Engineer: The target is an Hpt domain-containing protein from Azospirillaceae: MTAHPETENWQLEDTPVLDRGVLTAHMNDLGVDLVRQIAEKYLEDAPSSVAAVQAALEAQDLPLLQRLIHRLGGGAQTVGLAALSAQAKKAEHALRQGQSEEGLREATRLLARVNSDLKALEEFRAGLKG

The starting design is a 71-residue minibinder: MSKVRKKFKELIEIFKKIAKKISNEDEILSMLDYFEDLVFDDNYDEKFFKITLKFLFSIFRRIIRRFLRRR

Where do they meet?

Analyst: The structures and binding effects here are all computational predictions, not experimental measurements. The binder lays helices 2 and 3 across a helical face of the target. On helix 2, Y34 rests against target Y42, G74 and G75, while D33 hydrogen-bonds to target H70 and E27 pairs with target K89. On helix 3, I51 and F55 cover a hydrophobic patch including target L30, L34 and I38, and R62 forms a salt bridge with target D29.

Engineer: What happens with Y34Q, F48Y and R62M in the binder?

Analyst: Computed binding goes down sharply, and the mutant cannot be placed reliably. Glutamine removes the ring over the target's glycines, methionine cannot form the salt bridge to target D29, and position 48 gains a hydroxyl near target Q37 and K41. Any of these could contribute.

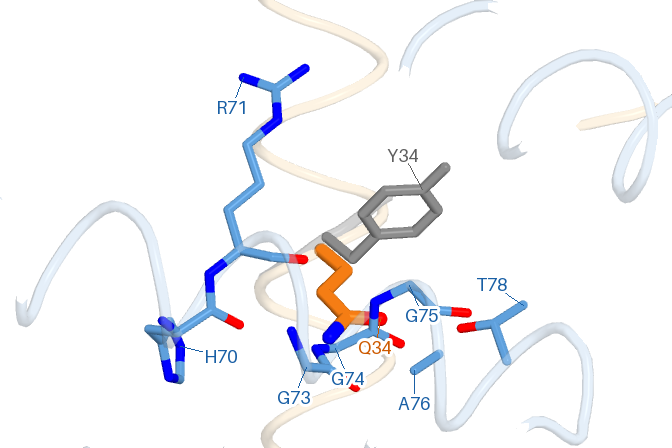
Y34Q overlaid on the earlier pose near target G74 and G75, with the old side chain gray, the new one orange and target residues blue. These views use one predicted model apiece and draw its polar contacts as dashes; the text goes by what most predictions agree on, which may be fewer bonds.

Engineer: What about Y34N, D37E and D41E?

Analyst: That is a large predicted loss, with no dependable bound structure. The ring at 34 disappears again, and both acids beside target R71 lengthen. Glycines have no side chain, so they may leave a shallow surface that tyrosine covers better than a small amide.

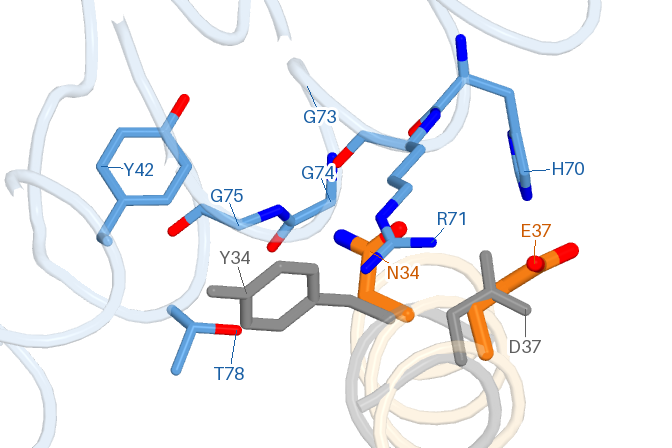
Y34N and D37E overlaid on the earlier pose near target Y42, R71, G74 and G75.

Engineer: And D37F with I51L?

Analyst: The pair is expected to hurt. Position 37 still lies against target R71, and 51 against target L34, Q37 and I38, but binder F48 loses target Q37. Leucine branches differently and may fit less well, though the contacts explain little.

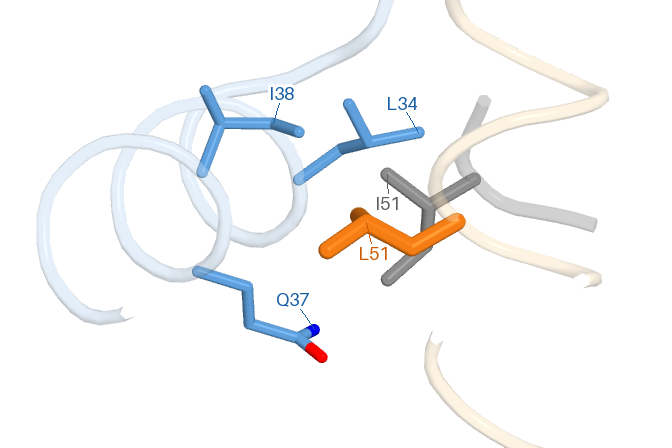
I51L beside target L34, Q37 and I38.

Engineer: How do D26E, M31Q and L32F fare?

Analyst: Computed binding goes up, making this the best design so far. D26 has no lasting contact, whereas the longer glutamate reaches target K89 and hydrogen-bonds to target H93, despite the target's acidic E92 nearby. Q31 keeps methionine's contacts with target Q77 and T78 and adds a hydrogen bond to the latter. Either may help; position 32 stays off the interface.

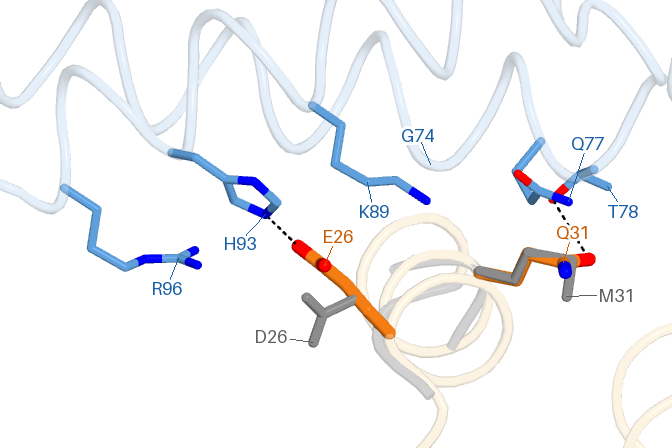
M31Q and D26E with target Q77, T78, K89 and H93.

Engineer: From there, what do D37W, I51S and R62T do?

Analyst: They bring a predicted loss. Tryptophan stays against target R71, but the small serine keeps target L34 and loses Q37. Threonine gives up arginine's hydrogen bond to target H26 and salt bridge to target D29. Helix 3 plausibly loosens at both places.

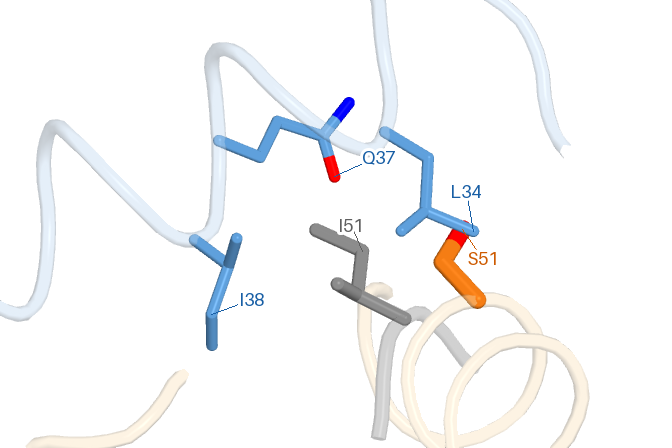
I51S beside target L34, Q37 and I38.

Engineer: What about Y34F, F35Q and F48Y?

Analyst: Computed binding falls steeply, and the binder's placement becomes uncertain. Position 34 keeps its ring without the hydroxyl, 48 gains a hydroxyl near target K41, and 35 loses a ring that touches target I38 and T78. A ring at 34 is evidently not enough to rescue this combination.

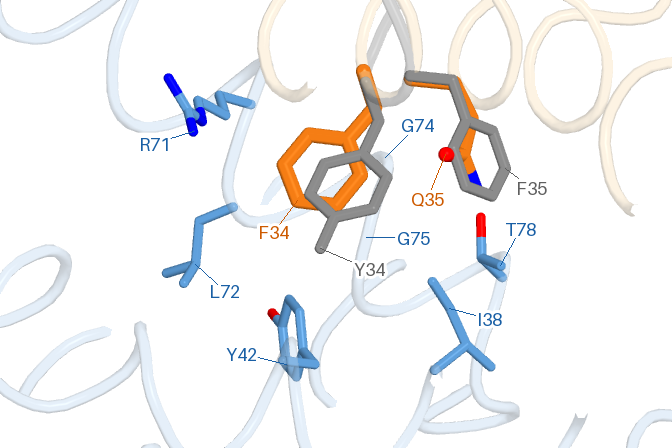
Y34F and F35Q overlaid on the earlier pose near target I38, Y42, G75 and T78.

Engineer: And S30A with D37F?

Analyst: This is a predicted gain, and both mutations carry forward. Serine grazes target H70, G74 and Q77; alanine grazes the first two and generally favors a helix. F37 lies against target R71, as aspartate does, and rings can stack on arginine. D37F also appears in the losing mutant with I51L, so its own effect is unresolved.

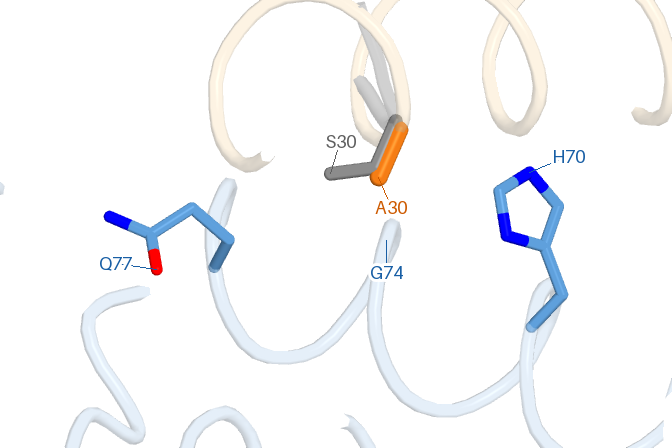
S30A near target H70, G74 and Q77.

Engineer: What follows from E26T and Y34N?

Analyst: They are expected to hurt badly, and no reliable complex emerges. E26 now has a salt bridge to target R96 alongside its bond to target H93, and threonine is short and neutral. Asparagine again strips the ring from target Y42, G74 and G75. Both are plausible causes.

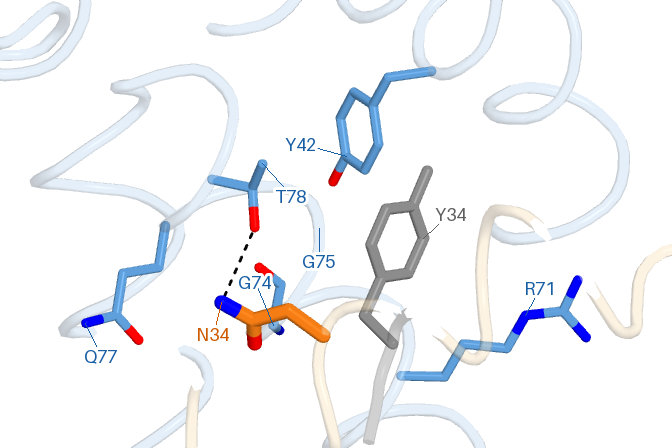
Y34N with target Y42, G74 and G75.

Engineer: How about F35Y, I59V and R61K?

Analyst: Computed binding holds about level, so the best design so far stays. Y35 adds a hydrogen bond to target T78, while the smaller V59 only brushes target H26 and K61 loses a faint contact with target D29. Small effects may cancel.

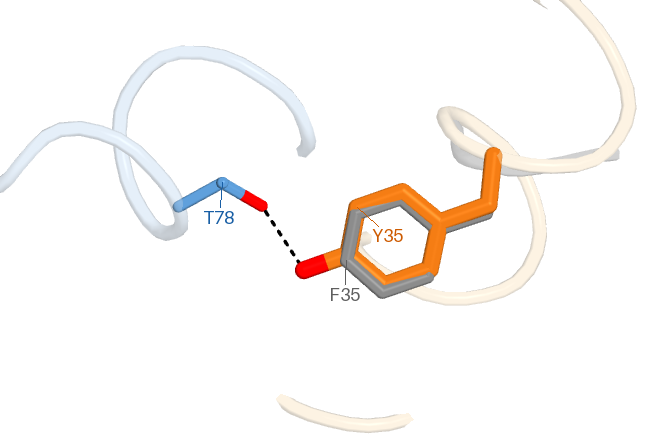
F35Y beside target T78.

Engineer: And E25D, F37D and F55R?

Analyst: The predicted loss is large, with no trustworthy pose. Loop residue E25 has no regular partner, and F37D restores the acid near target R71. I suspect F55R most: phenylalanine nestles among target H26, L30, L34, V35, I38 and T78, a mostly nonpolar pocket where burying a charge should be costly.

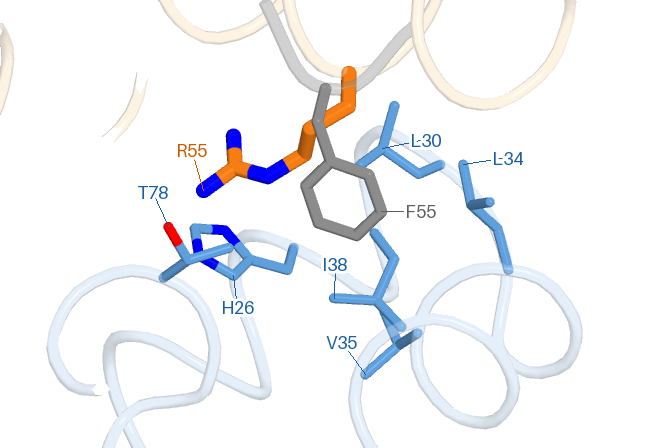
F55R among target H26, L30, L34, V35, I38 and T78.

Engineer: What do E26R, D33E and R66Y give?

Analyst: Computed binding drops a long way. R26 pairs with target E92, but loses target H93 and faces the like charge of target R96, formerly a salt-bridge partner. E33 keeps the hydrogen bond to target H70 without aspartate's packing, and binder Q31 stops packing against target T78. Position 66 stays uninvolved. The charge reversal and the longer acid may both disturb helix 2's fit.

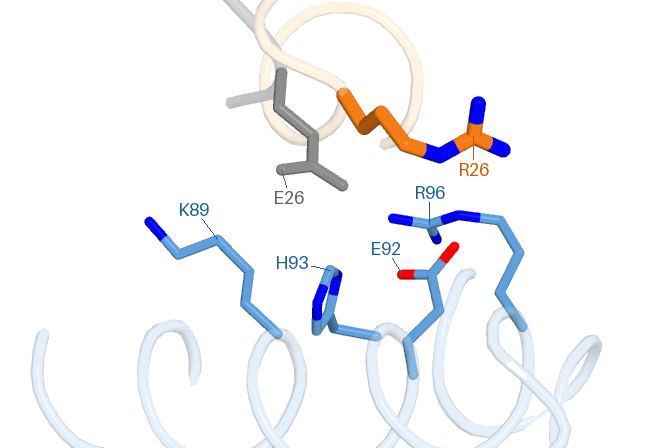
E26R near target K89, E92, H93 and R96.

Engineer: What about F48Q and T52A?

Analyst: These are expected to help, and the mutant becomes the best design so far. Glutamine keeps the ring's contact with target K41 and adds a hydrogen bond, plausibly suiting lysine's charged tip better. Binder D41 also gains a salt bridge to that lysine, though it nears target D45, and binder I51 shifts from target L34 to I38. Position 52 has no persistent contact either way, so any effect is probably indirect.

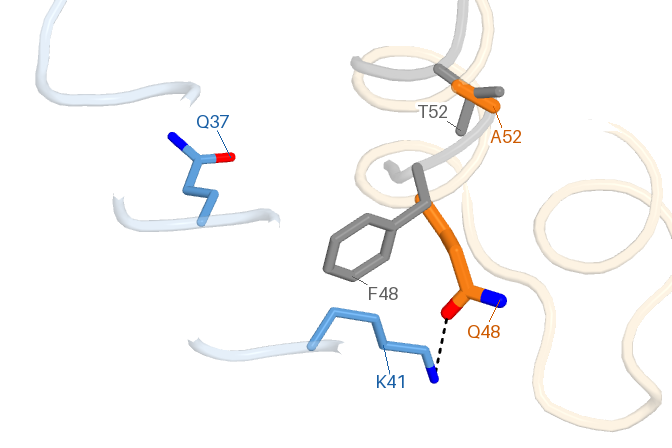
F48Q and T52A with target Q37 and K41.

Engineer: And K47H with I51L?

Analyst: Computed binding goes down heavily. Histidine turns a glancing contact with target Q37 into a hydrogen bond, and leucine retains target Q37 and I38. However, binder D41 loses its salt bridge and binder I59 loses target H26. Both mutants containing I51L fare poorly, hinting that isoleucine's shape matters, although neither isolates it.

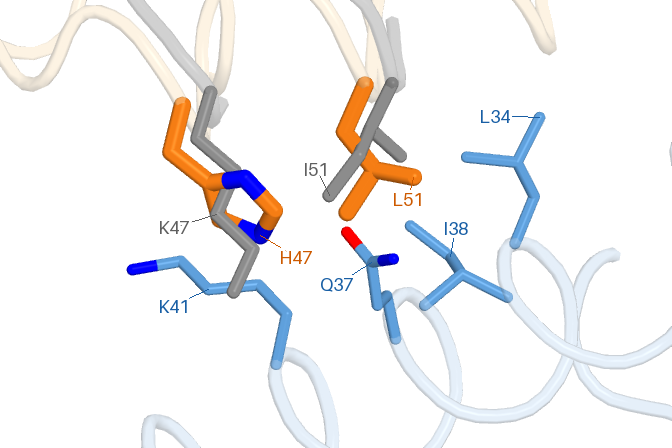
I51L and K47H near target L34, Q37, I38 and K41.

Engineer: How do Q31S, D41E and F55T fare?

Analyst: They produce a severe predicted loss and leave the binding pose unresolved. Threonine is probably too small to fill F55's pocket. Serine may fall short of target T78, and the longer loop acid may alter the pairing with target K41.

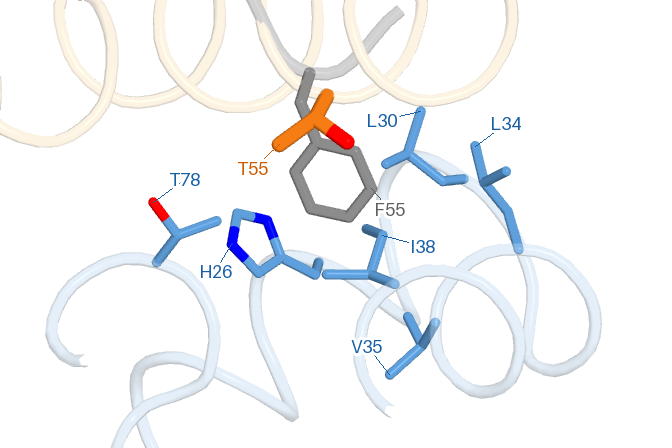
F55T among target H26, L30, L34, V35, I38 and T78.

Engineer: What about A30I and F55Y?

Analyst: This pair is expected to hurt greatly. Isoleucine makes fuller contact with target H70, G74 and Q77, but may crowd a space suited to alanine. Tyrosine stays in the pocket, loses target V35 and brings a hydroxyl into oily surroundings. Binder E26 also stops packing against target H93, and binder D41 loses its salt bridge.

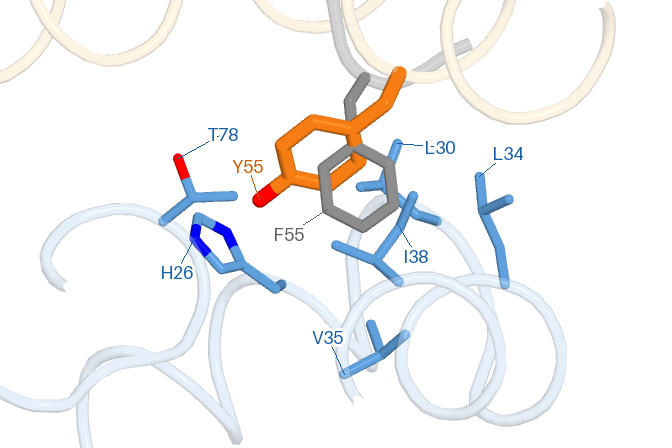
F55Y among target H26, L30, L34, V35, I38 and T78.

Engineer: And D42N with K54A?

Analyst: Predicted binding is essentially unchanged, and neither is kept. N42 newly skims target K41 and D45, while alanine trades lysine's packing against target L34 for light contact with it and target L30. Binder D41 loses its salt bridge here too, suggesting that this bridge alone does not explain the earlier losses.

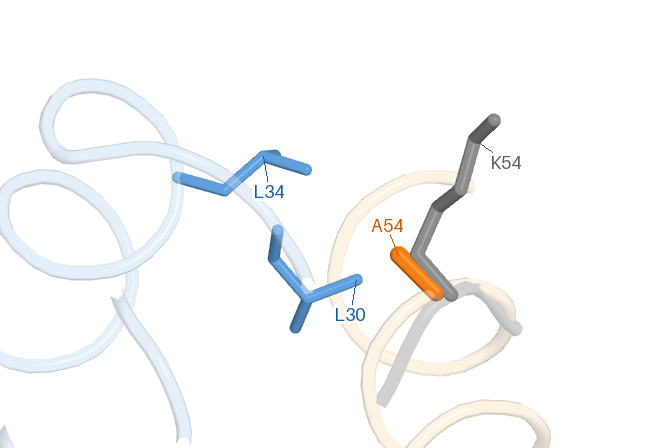
K54A beside target L30 and L34.

Engineer: What happens with K47F and R62Y?

Analyst: Computed binding goes down. F47 settles against target Q37, but Y62 abandons arginine's contacts with target A25, H26 and D29. Binder R61 takes over the salt bridge, apparently without replacing everything R62 supplies.

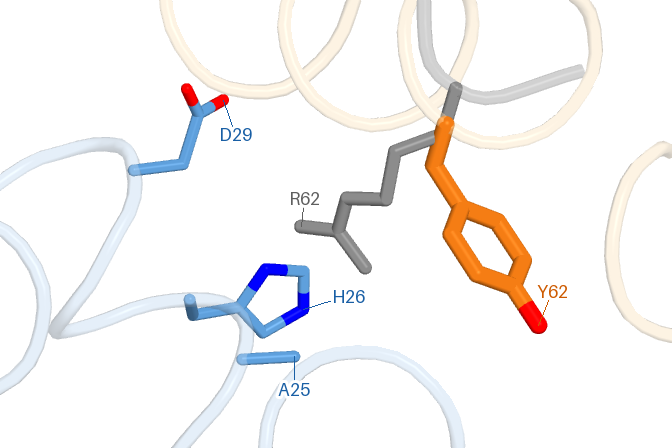
R62Y near target A25, H26 and D29.

Engineer: Which design is best overall?

Analyst: The one carrying D26E, S30A, M31Q, L32F, D37F, F48Q and T52A. Its computed binding is far better than the starting design's, and its interface is predicted with confidence: MSKVRKKFKELIEIFKKIAKKISNEEEILAQFDYFEFLVFDDNYDEKQFKIALKFLFSIFRRIIRRFLRRR

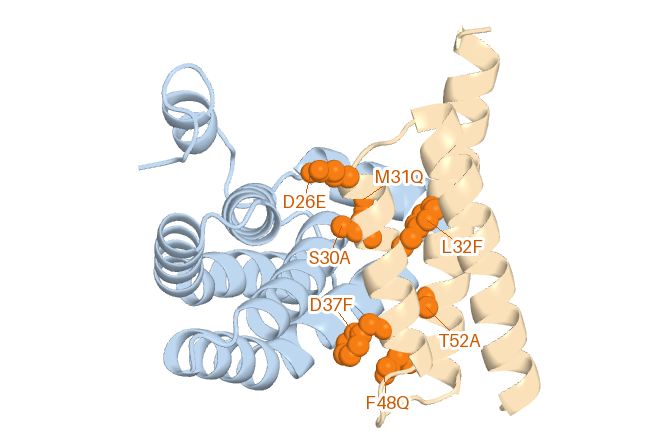
The final complex, with the target pale blue, the binder pale orange and side chains that differ from the start as orange spheres.

Engineer: So what does this target want from a binder?

Analyst: The predictions favor a nonpolar center: tyrosine at binder position 34 over target Y42, G74 and G75, phenylalanine at 55 in the hydrophobic pocket, and isoleucine at 51 against target Q37 and I38. A small residue seems to suit 30, while 35 and 37 accommodate rings.

Around that center, they favor polar side chains long enough to reach their partners: glutamate at 26 for target H93 and R96, glutamines at 31 and 48 for target T78 and K41 respectively, and arginine at 62 for target H26 and D29. Binder E27 and D33 retain their links to target K89 and H70.

Because the mutations come in groups, each preference is an inference. With that caution, the predictions argue against replacing Y34 or R62, reversing the charge at 26, adding bulk at 30, using leucine or serine at 51, and putting a charged, small or hydroxyl-bearing side chain at 55.